# Side chain choices for a minibinder against an isochorismatase-like protein

A phenylalanine on a strand, two positions from a tryptophan, gives this site its aromatic character. Nearby runs a helix that mixes leucines with charged side chains. The target is an isochorismatase-like domain-containing protein from Chromohalobacter, and the binder is a 63-residue helical minibinder.

Target sequence: MAPRCQVLPLHPHEARDAPAALLVVAMLHTPARPKLVAPLTALLDDWRGGEGCIVHVRRFAHKPHSSCRTGHTSAGAMSCAVPLPGERVVTTHTDDAFVDTDLETWLHRHGISHLVLTGATTLGAITTLARHAQGLGFSVTVLADACADDELTDRSGFHWQAETLHELGLSLLERQGVAVLSVEELCRDC

Starting binder: SSENERKIAFWQAKMLREFEKDPSLDTLLETFAQARRANPGNGEVMYPLSTFLTALIKELRAR

A model of the two together, with the target as the first chain:
Amino acid sequence: MAPRCQVLPLHPHEARDAPAALLVVAMLHTPARPKLVAPLTALLDDWRGGEGCIVHVRRFAHKPHSSCRTGHTSAGAMSCAVPLPGERVVTTHTDDAFVDTDLETWLHRHGISHLVLTGATTLGAITTLARHAQGLGFSVTVLADACADDELTDRSGFHWQAETLHELGLSLLERQGVAVLSVEELCRDC
Amino acid sequence: SSENERKIAFWQAKMLREFEKDPSLDTLLETFAQARRANPGNGEVMYPLSTFLTALIKELRAR
Repeated sequence: MAPRCQVLPLHPHEARDAPAALLVVAMLHTPARPKLVAPLTALLDDWRGGEGCIVHVRRFAHKPHSSCRTGHTSAGAMSCAVPLPGERVVTTHTDDAFVDTDLETWLHRHGISHLVLTGATTLGAITTLARHAQGLGFSVTVLADACADDELTDRSGFHWQAETLHELGLSLLERQGVAVLSVEELCRDC
Repeated sequence: SSENERKIAFWQAKMLREFEKDPSLDTLLETFAQARRANPGNGEVMYPLSTFLTALIKELRAR
């Protein structure tokens, strides 16, 4: 019988290994993010069919607009991001879901050492969580096509496009040793 | 419009040239900052340049 793990050390967490946690960050908050629907749906379908944990992160102070385009969304364009039974929900006051929550302890109890981050925003909560998780000893993957940012007008009056900030954020994360993959790349590595 | 088209071509060429000499995020951001300083308030120039910046950041990540 061929040695599975020793021949392919680049695939340390096949479905038989302890799973990573998928973090879904701020996906039910305004604004709606229709470009993330397809990749997040595919990822969640795959993750929900496997052994991986799913953690949904939301902020206090933000009321979900469950009804952006509500006529379309009794089931909603972002309905894939609605937590299912058995999925963890963490509510936080800040971009840092580790602060003043039981998230770190919960992850350790579930044997998790790797985080897969999705959601919004790339330079905000995604970067904050990635950097803090690395400081706690987790390895981190960010899914480029399942994250997004927002446009921003800086103090000089220059308007930054959302996609520019997103790509800048991904590049900065890579500089910090965060793996940046597409959903397809992640799923193929199984 | 014709003047803006020439400005766009000039800065895209400079951004690409500096990127090829030193393919780094720092080089991309510095060259773009130079373009911003040279074209204050000119969205007709700066929007295409920001789109080009995004493409070069993607190229950097692919390397």

All structures and outcomes here are computational predictions, and none has been checked by experiment. Each candidate is built on the current lead, the best design so far, and compared with it. Residues numbered above 63 belong to the target.

## 1. D26Y

Asp26, on the binder's second helix, forms a salt bridge with target Arg175. With tyrosine in its place, the modelled interaction gets weaker. Tyr26 finds no steady partner, so the likely cost is the lost charge pair.

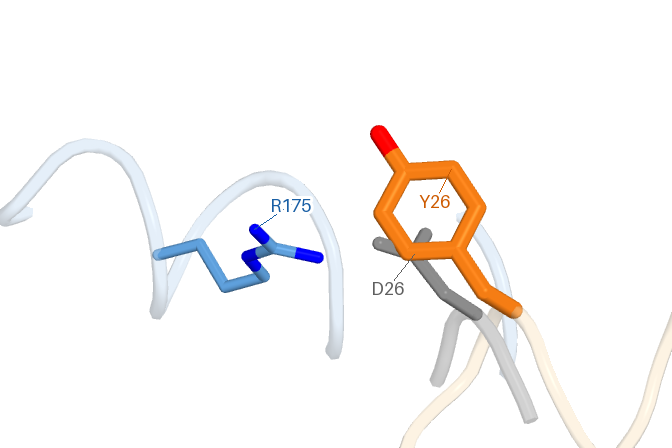
D26Y beside target Arg175, with the old side chain in gray, the new one in orange and target residues in blue. Each close-up shows one of several predicted models, with close polar atoms joined by dashes; only those that persist from model to model count as bonds in the text.

## 2. L25W and F32Y

Both positions lie on the second helix: Leu25 rests against target Leu168, Ser171, Leu172 and Arg175, and Phe32 against Phe158 and Trp160. The candidate scores far below the current lead and cannot be placed reliably on the target. Added bulk may crowd either patch, but the two effects cannot be separated.

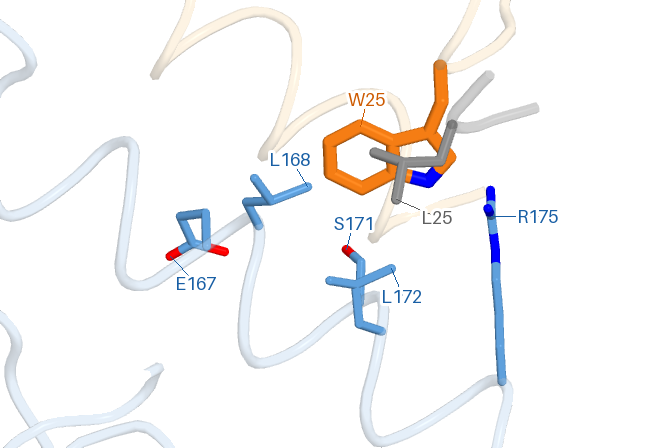
L25W with target Glu167, Leu168, Ser171, Leu172 and Arg175.

## 3. L25I and K58T

Leu25, on the target's leucine patch, changes along with Lys58, which reaches from the binder's third helix to pair with Glu163 and lie against Glu167. The combination is predicted to be strongly deleterious, and the binding position becomes uncertain. Both new residues branch at the beta carbon, which helices tend to disfavor, and threonine also drops the charge. Either substitution could be responsible.

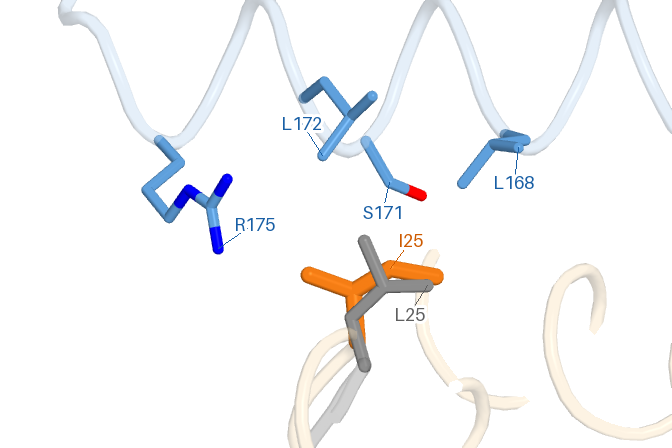
L25I with target Leu168, Ser171, Leu172 and Arg175.

## 4. M46S

Met46, on the third helix, leans on target Phe158. Serine here is expected to reduce affinity. It still touches the ring, but its small polar side chain probably covers much less of it.

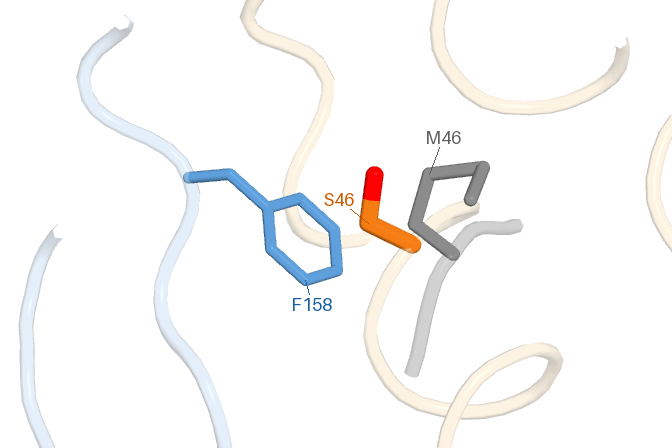
M46S next to target Phe158.

## 5. D26E

This substitution lengthens the acid paired with target Arg175 by one methylene. The modelled interaction gets stronger, and the candidate becomes the current lead.

Glu26 keeps the salt bridge, while binder Tyr47 and Ser50 lose hydrogen bonds to Gln161. The contacts alone do not explain the gain, though glutamate may reach the arginine more comfortably and generally suits a helix better.

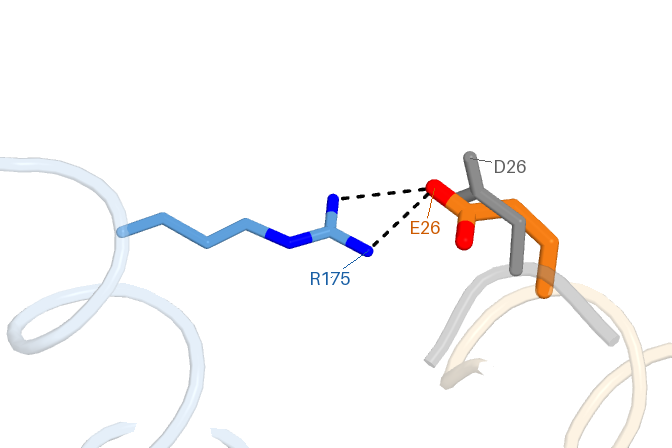
D26E facing target Arg175.

## 6. M46V

Valine replaces the methionine that lies against target Phe158. The candidate scores far below the current lead. Val46 still meets the ring, but binder Thr54 no longer nestles against Thr164. Since serine also falls short, hydrophobicity alone seems insufficient, and methionine's length and flexibility may be what matter.

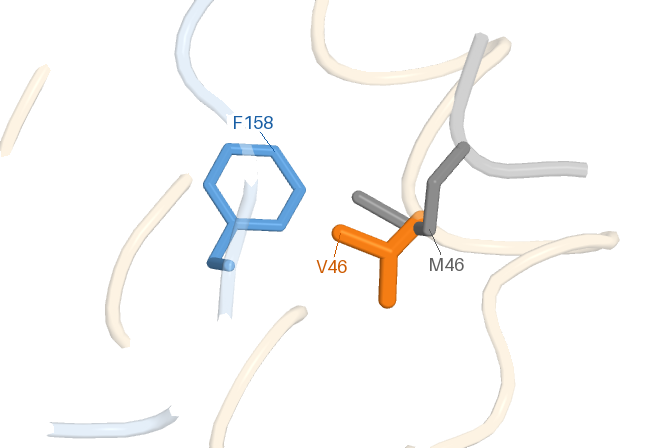
M46V next to target Phe158.

## 7. R36L

Arg36, on the second helix, forms a salt bridge with target Asp154 and lies along Phe158. Leucine is predicted to be deleterious. It preserves the ring contact, and binder Ser50 regains its hydrogen bond to Gln161, but these apparently do not make up for the missing charge pair.

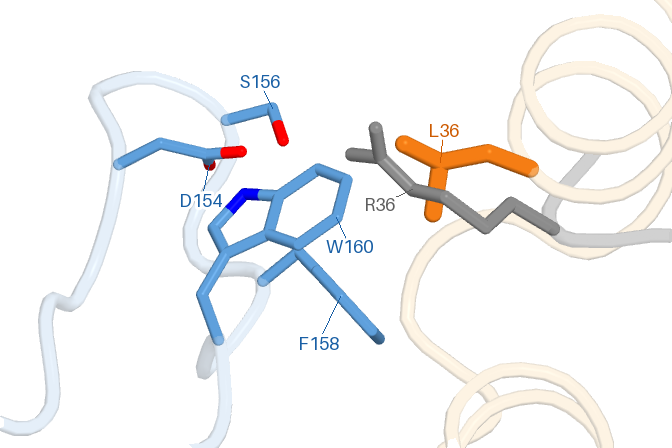
R36L with target Asp154, Ser156, Phe158 and Trp160.

## 8. I57L

Ile57, on the third helix, sits against target Glu167. Its isomer leucine is expected to enhance affinity, and this candidate takes over as the current lead.

Leu57 touches Leu168 as well as Glu167. Moving the branch point outward probably brings a methyl group within reach of that nonpolar surface. The gain comes even though binder Arg61 loses its contact with Ser171 and its salt bridge with Glu174.

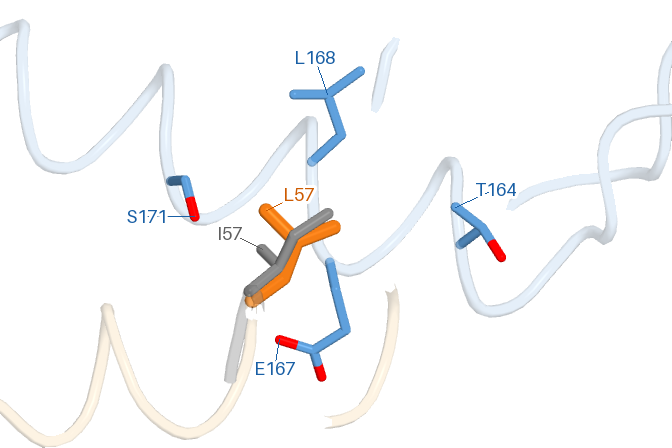
I57L with target Thr164, Glu167, Leu168 and Ser171.

## 9. F32W

Phe32 meets the target's aromatic pair, Phe158 and Trp160. With tryptophan there, the modelled interaction gets much weaker. Trp32 touches both rings, but other contacts disappear: binder Leu25 with Leu168, Leu53 with Thr164, and a backbone hydrogen bond between Tyr47 and Gln161. Such scattered losses suggest that the larger ring shifts the binder out of its seat.

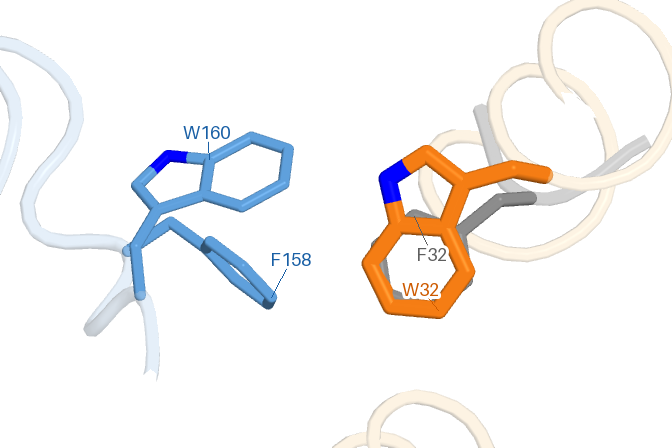
F32W against target Phe158 and Trp160.

## 10. E26K and T51S

Glu26 pairs with target Arg175, whereas Thr51, on the third helix, only grazes Gln161. Changing both is expected to reduce affinity sharply.

Lys26 has no lasting target contact, Ser51 stays marginal, and binder Leu25 picks up Leu172. Placing a positive charge near arginine is the likelier cause, although the serine is not tested alone.

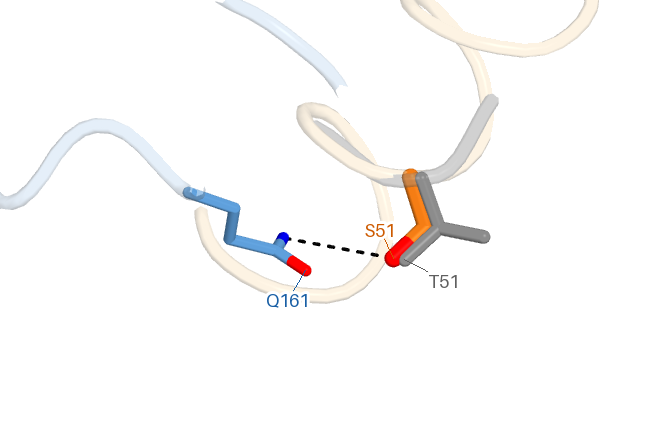
T51S near target Gln161.

## 11. R36D and L57V

In the current lead, Arg36 pairs with target Asp154, hydrogen bonds to Ser156 and lies along Phe158, while Leu57 covers Glu167 and Leu168. This candidate scores far lower, and its placement on the target is unreliable. Aspartate could repel Asp154 and valine may be too short to reach Leu168, but their shares of the loss are unknown.

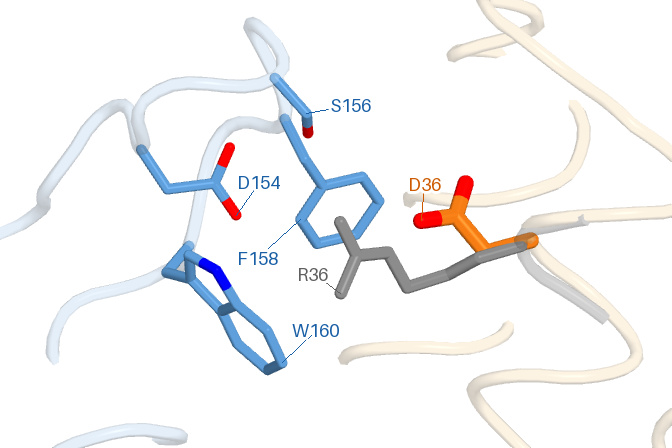
R36D, with the variant laid onto the earlier design's pose, near target Asp154, Ser156, Phe158 and Trp160.

## 12. S50Q and A62R

Ser50, on the third helix, touches target Gln161, and Ala62, near the binder's C-terminus, has no regular partner. Together the substitutions are predicted to be beneficial, and both are carried forward in the current lead.

Gln50 hydrogen bonds to the backbone of His159 and Gln161 and to Thr164, and fits against Trp160, Gln161 and Thr164. Binder Leu53 loses its contact with Thr164, and Arg62 makes no stable target contact. The long amide bridging the target's strand and helix is a plausible source of the gain, but neither substitution is tested separately.

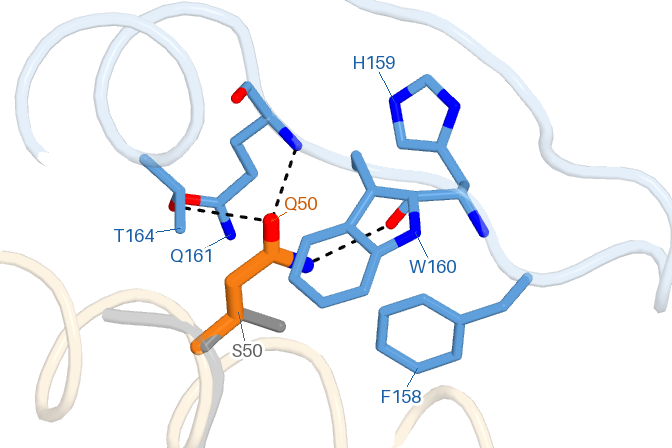
S50Q among target Phe158, His159, Trp160, Gln161 and Thr164.

## 13. T51E and R61Q

Thr51 brushes target Gln161, and Arg61, late in the third helix, forms a salt bridge with Glu167 and rests on Leu170. The modelled interaction gets weaker with this pair.

Glu51 remains peripheral. Gln61 hydrogen bonds to Ser171 and the backbone of Glu167, giving up both the salt bridge and the Leu170 contact. That exchange may be unfavorable, though the added acid could also contribute.

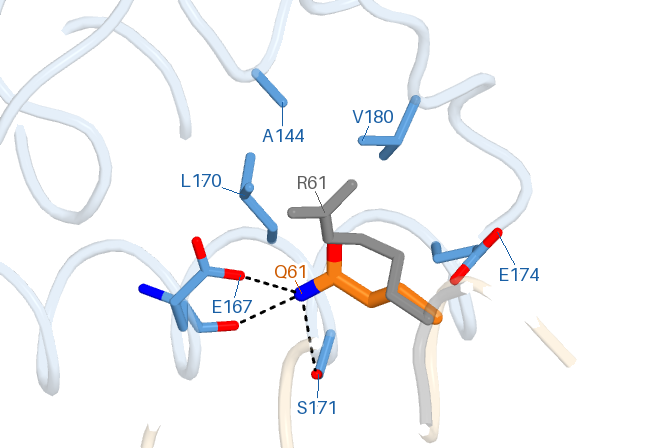
R61Q with target Ala144, Glu167, Leu170, Ser171, Glu174 and Val180.

## 14. K58L

Lys58 lies across target Glu163 and Glu167 and forms a salt bridge with the former. The leucine candidate scores below the current lead. Leu58 touches only Glu167, which suggests that this acidic stretch prefers a long, positive side chain.

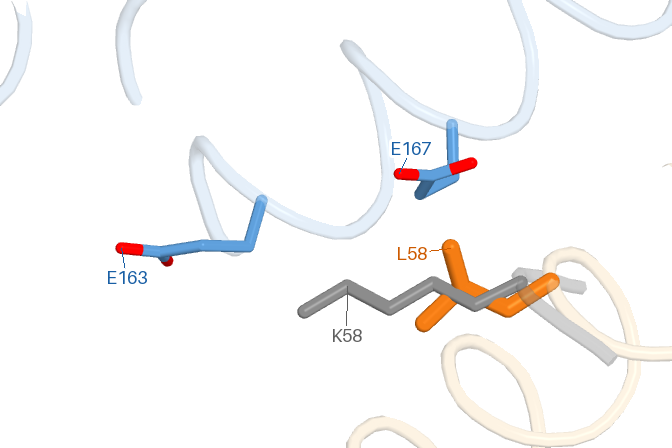
K58L beside target Glu163 and Glu167.

## 15. R61L

Leucine replaces the arginine that pairs with target Glu167 and rests on Leu170. The substitution is predicted to be neutral, so the current lead keeps Arg61.

Leu61 lies against Leu170 and Glu174, and binder Thr54 stops packing against Thr164. The salt bridge appears dispensable here, perhaps because nonpolar contact compensates.

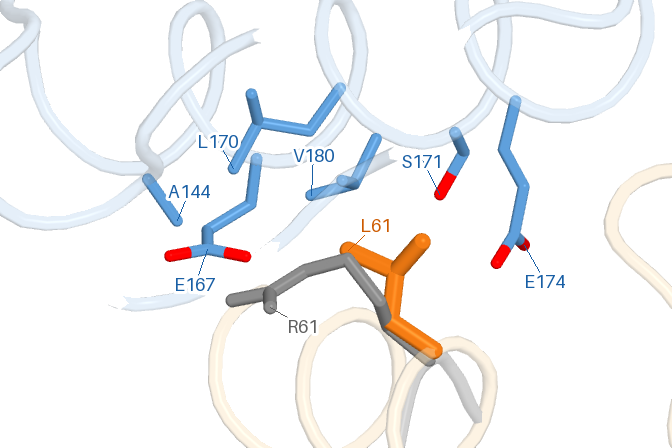
R61L with target Ala144, Glu167, Leu170, Ser171, Glu174 and Val180.

## 16. R61Q

Glutamine is now the only substitution, again replacing Arg61 at target Glu167 and Leu170. It is expected to reduce affinity.

This time Gln61 touches Val180 and hydrogen bonds to its backbone. Arginine and leucine both contact Leu170, whereas glutamine misses it in both candidates, so that contact may matter more than charge. The loss in candidate 13 therefore need not involve T51E.

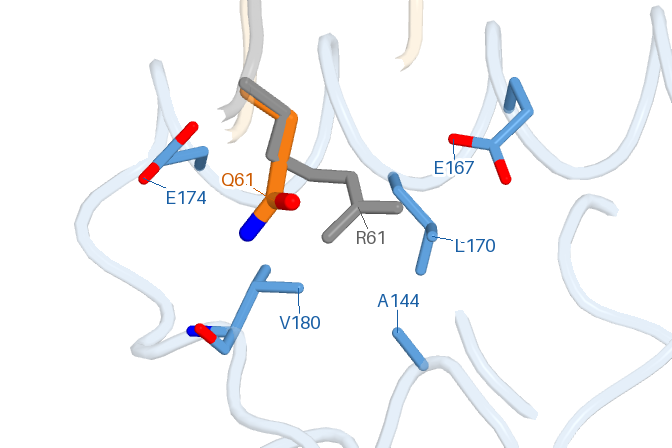
R61Q with target Ala144, Glu167, Leu170, Glu174 and Val180.

## 17. E26D and L57I

Glu26, paired with target Arg175, and Leu57, against Glu167 and Leu168, both revert to their starting residues. The candidate scores below the current lead.

Asp26 keeps the salt bridge, but Ile57 no longer reaches Leu168. Binder Leu29 also loses Leu168 and Leu25 loses Ser171, while Thr54 gains Glu167. Looser packing along the target helix is a likely reason, and the result agrees with the earlier single substitutions at these positions.

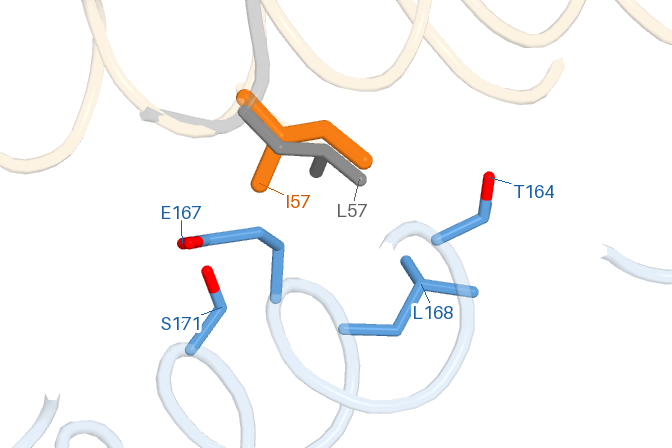
L57I with target Thr164, Glu167, Leu168 and Ser171.

## 18. E26M and Y47H

Glu26 supplies the salt bridge to target Arg175, and Tyr47, on the third helix, lies against Gln161 and shares a backbone hydrogen bond with it. The combination is predicted to be deleterious.

Met26 has no consistent partner, and His47 hydrogen bonds to Gln161 without tyrosine's packing. Binder Thr54 gains Glu167 and Leu29 loses Leu168. The missing acid fits the pattern at position 26, but histidine may share the blame.

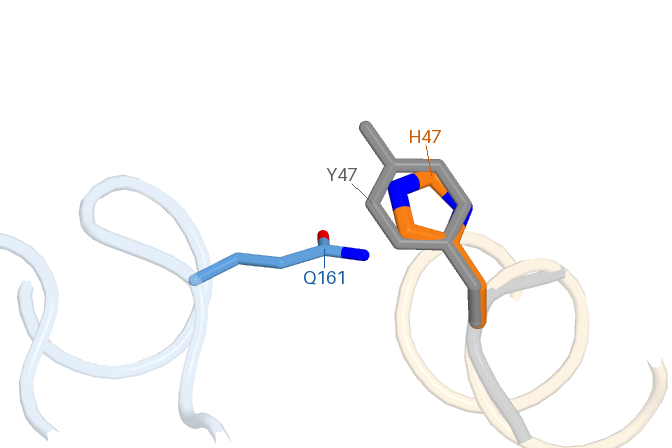
Y47H beside target Gln161.

## The final design

The best design overall is candidate 12, which carries D26E, S50Q, I57L and A62R. It scores far above the starting binder, and its interface is predicted with confidence.

Final binder: SSENERKIAFWQAKMLREFEKDPSLETLLETFAQARRANPGNGEVMYPLQTFLTALLKELRRR

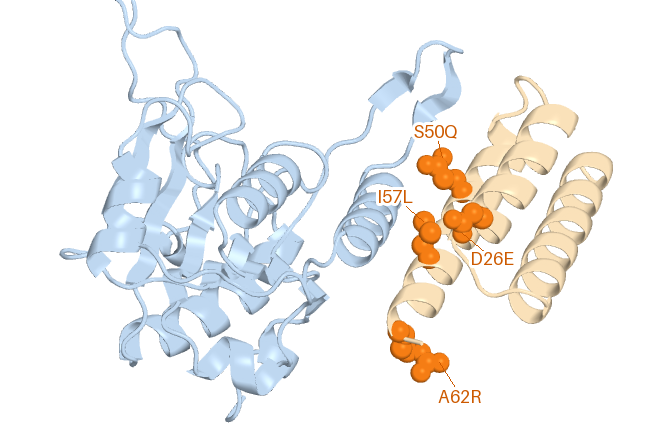
The whole final complex, with the target in pale blue, the binder in pale orange and the side chains that differ from the start as orange spheres.

## What this target wants from a binder

Around target Phe158 and Trp160, the predictions favor phenylalanine at binder position 32, methionine at 46 and arginine at 36, where it also pairs with Asp154. Avoid tryptophan at 32, short side chains at 46 and loss of the charge at 36.

Along the target helix, they favor an acid at 26 opposite Arg175, preferably glutamate, and lysine at 58 opposite Glu163. Leucine is preferred to isoleucine at 57, where it joins binder Leu25 and Leu29 on Leu168. Both replacements of Leu25 fare badly, though only in combination with other substitutions. Position 61 accepts arginine or leucine, each touching Leu170, and disfavors glutamine.

Between these regions, the favored design uses Gln50 to hydrogen bond to the target backbone and Thr164, flanked by Tyr47 and Thr54. The individual contributions of these residues remain untested, and positions 51 and 62 make little or no contact. Overall, the predictions favor complementary charges at positions 26, 36 and 58 around closely fitted nonpolar side chains, whose shape matters as well as their hydrophobicity.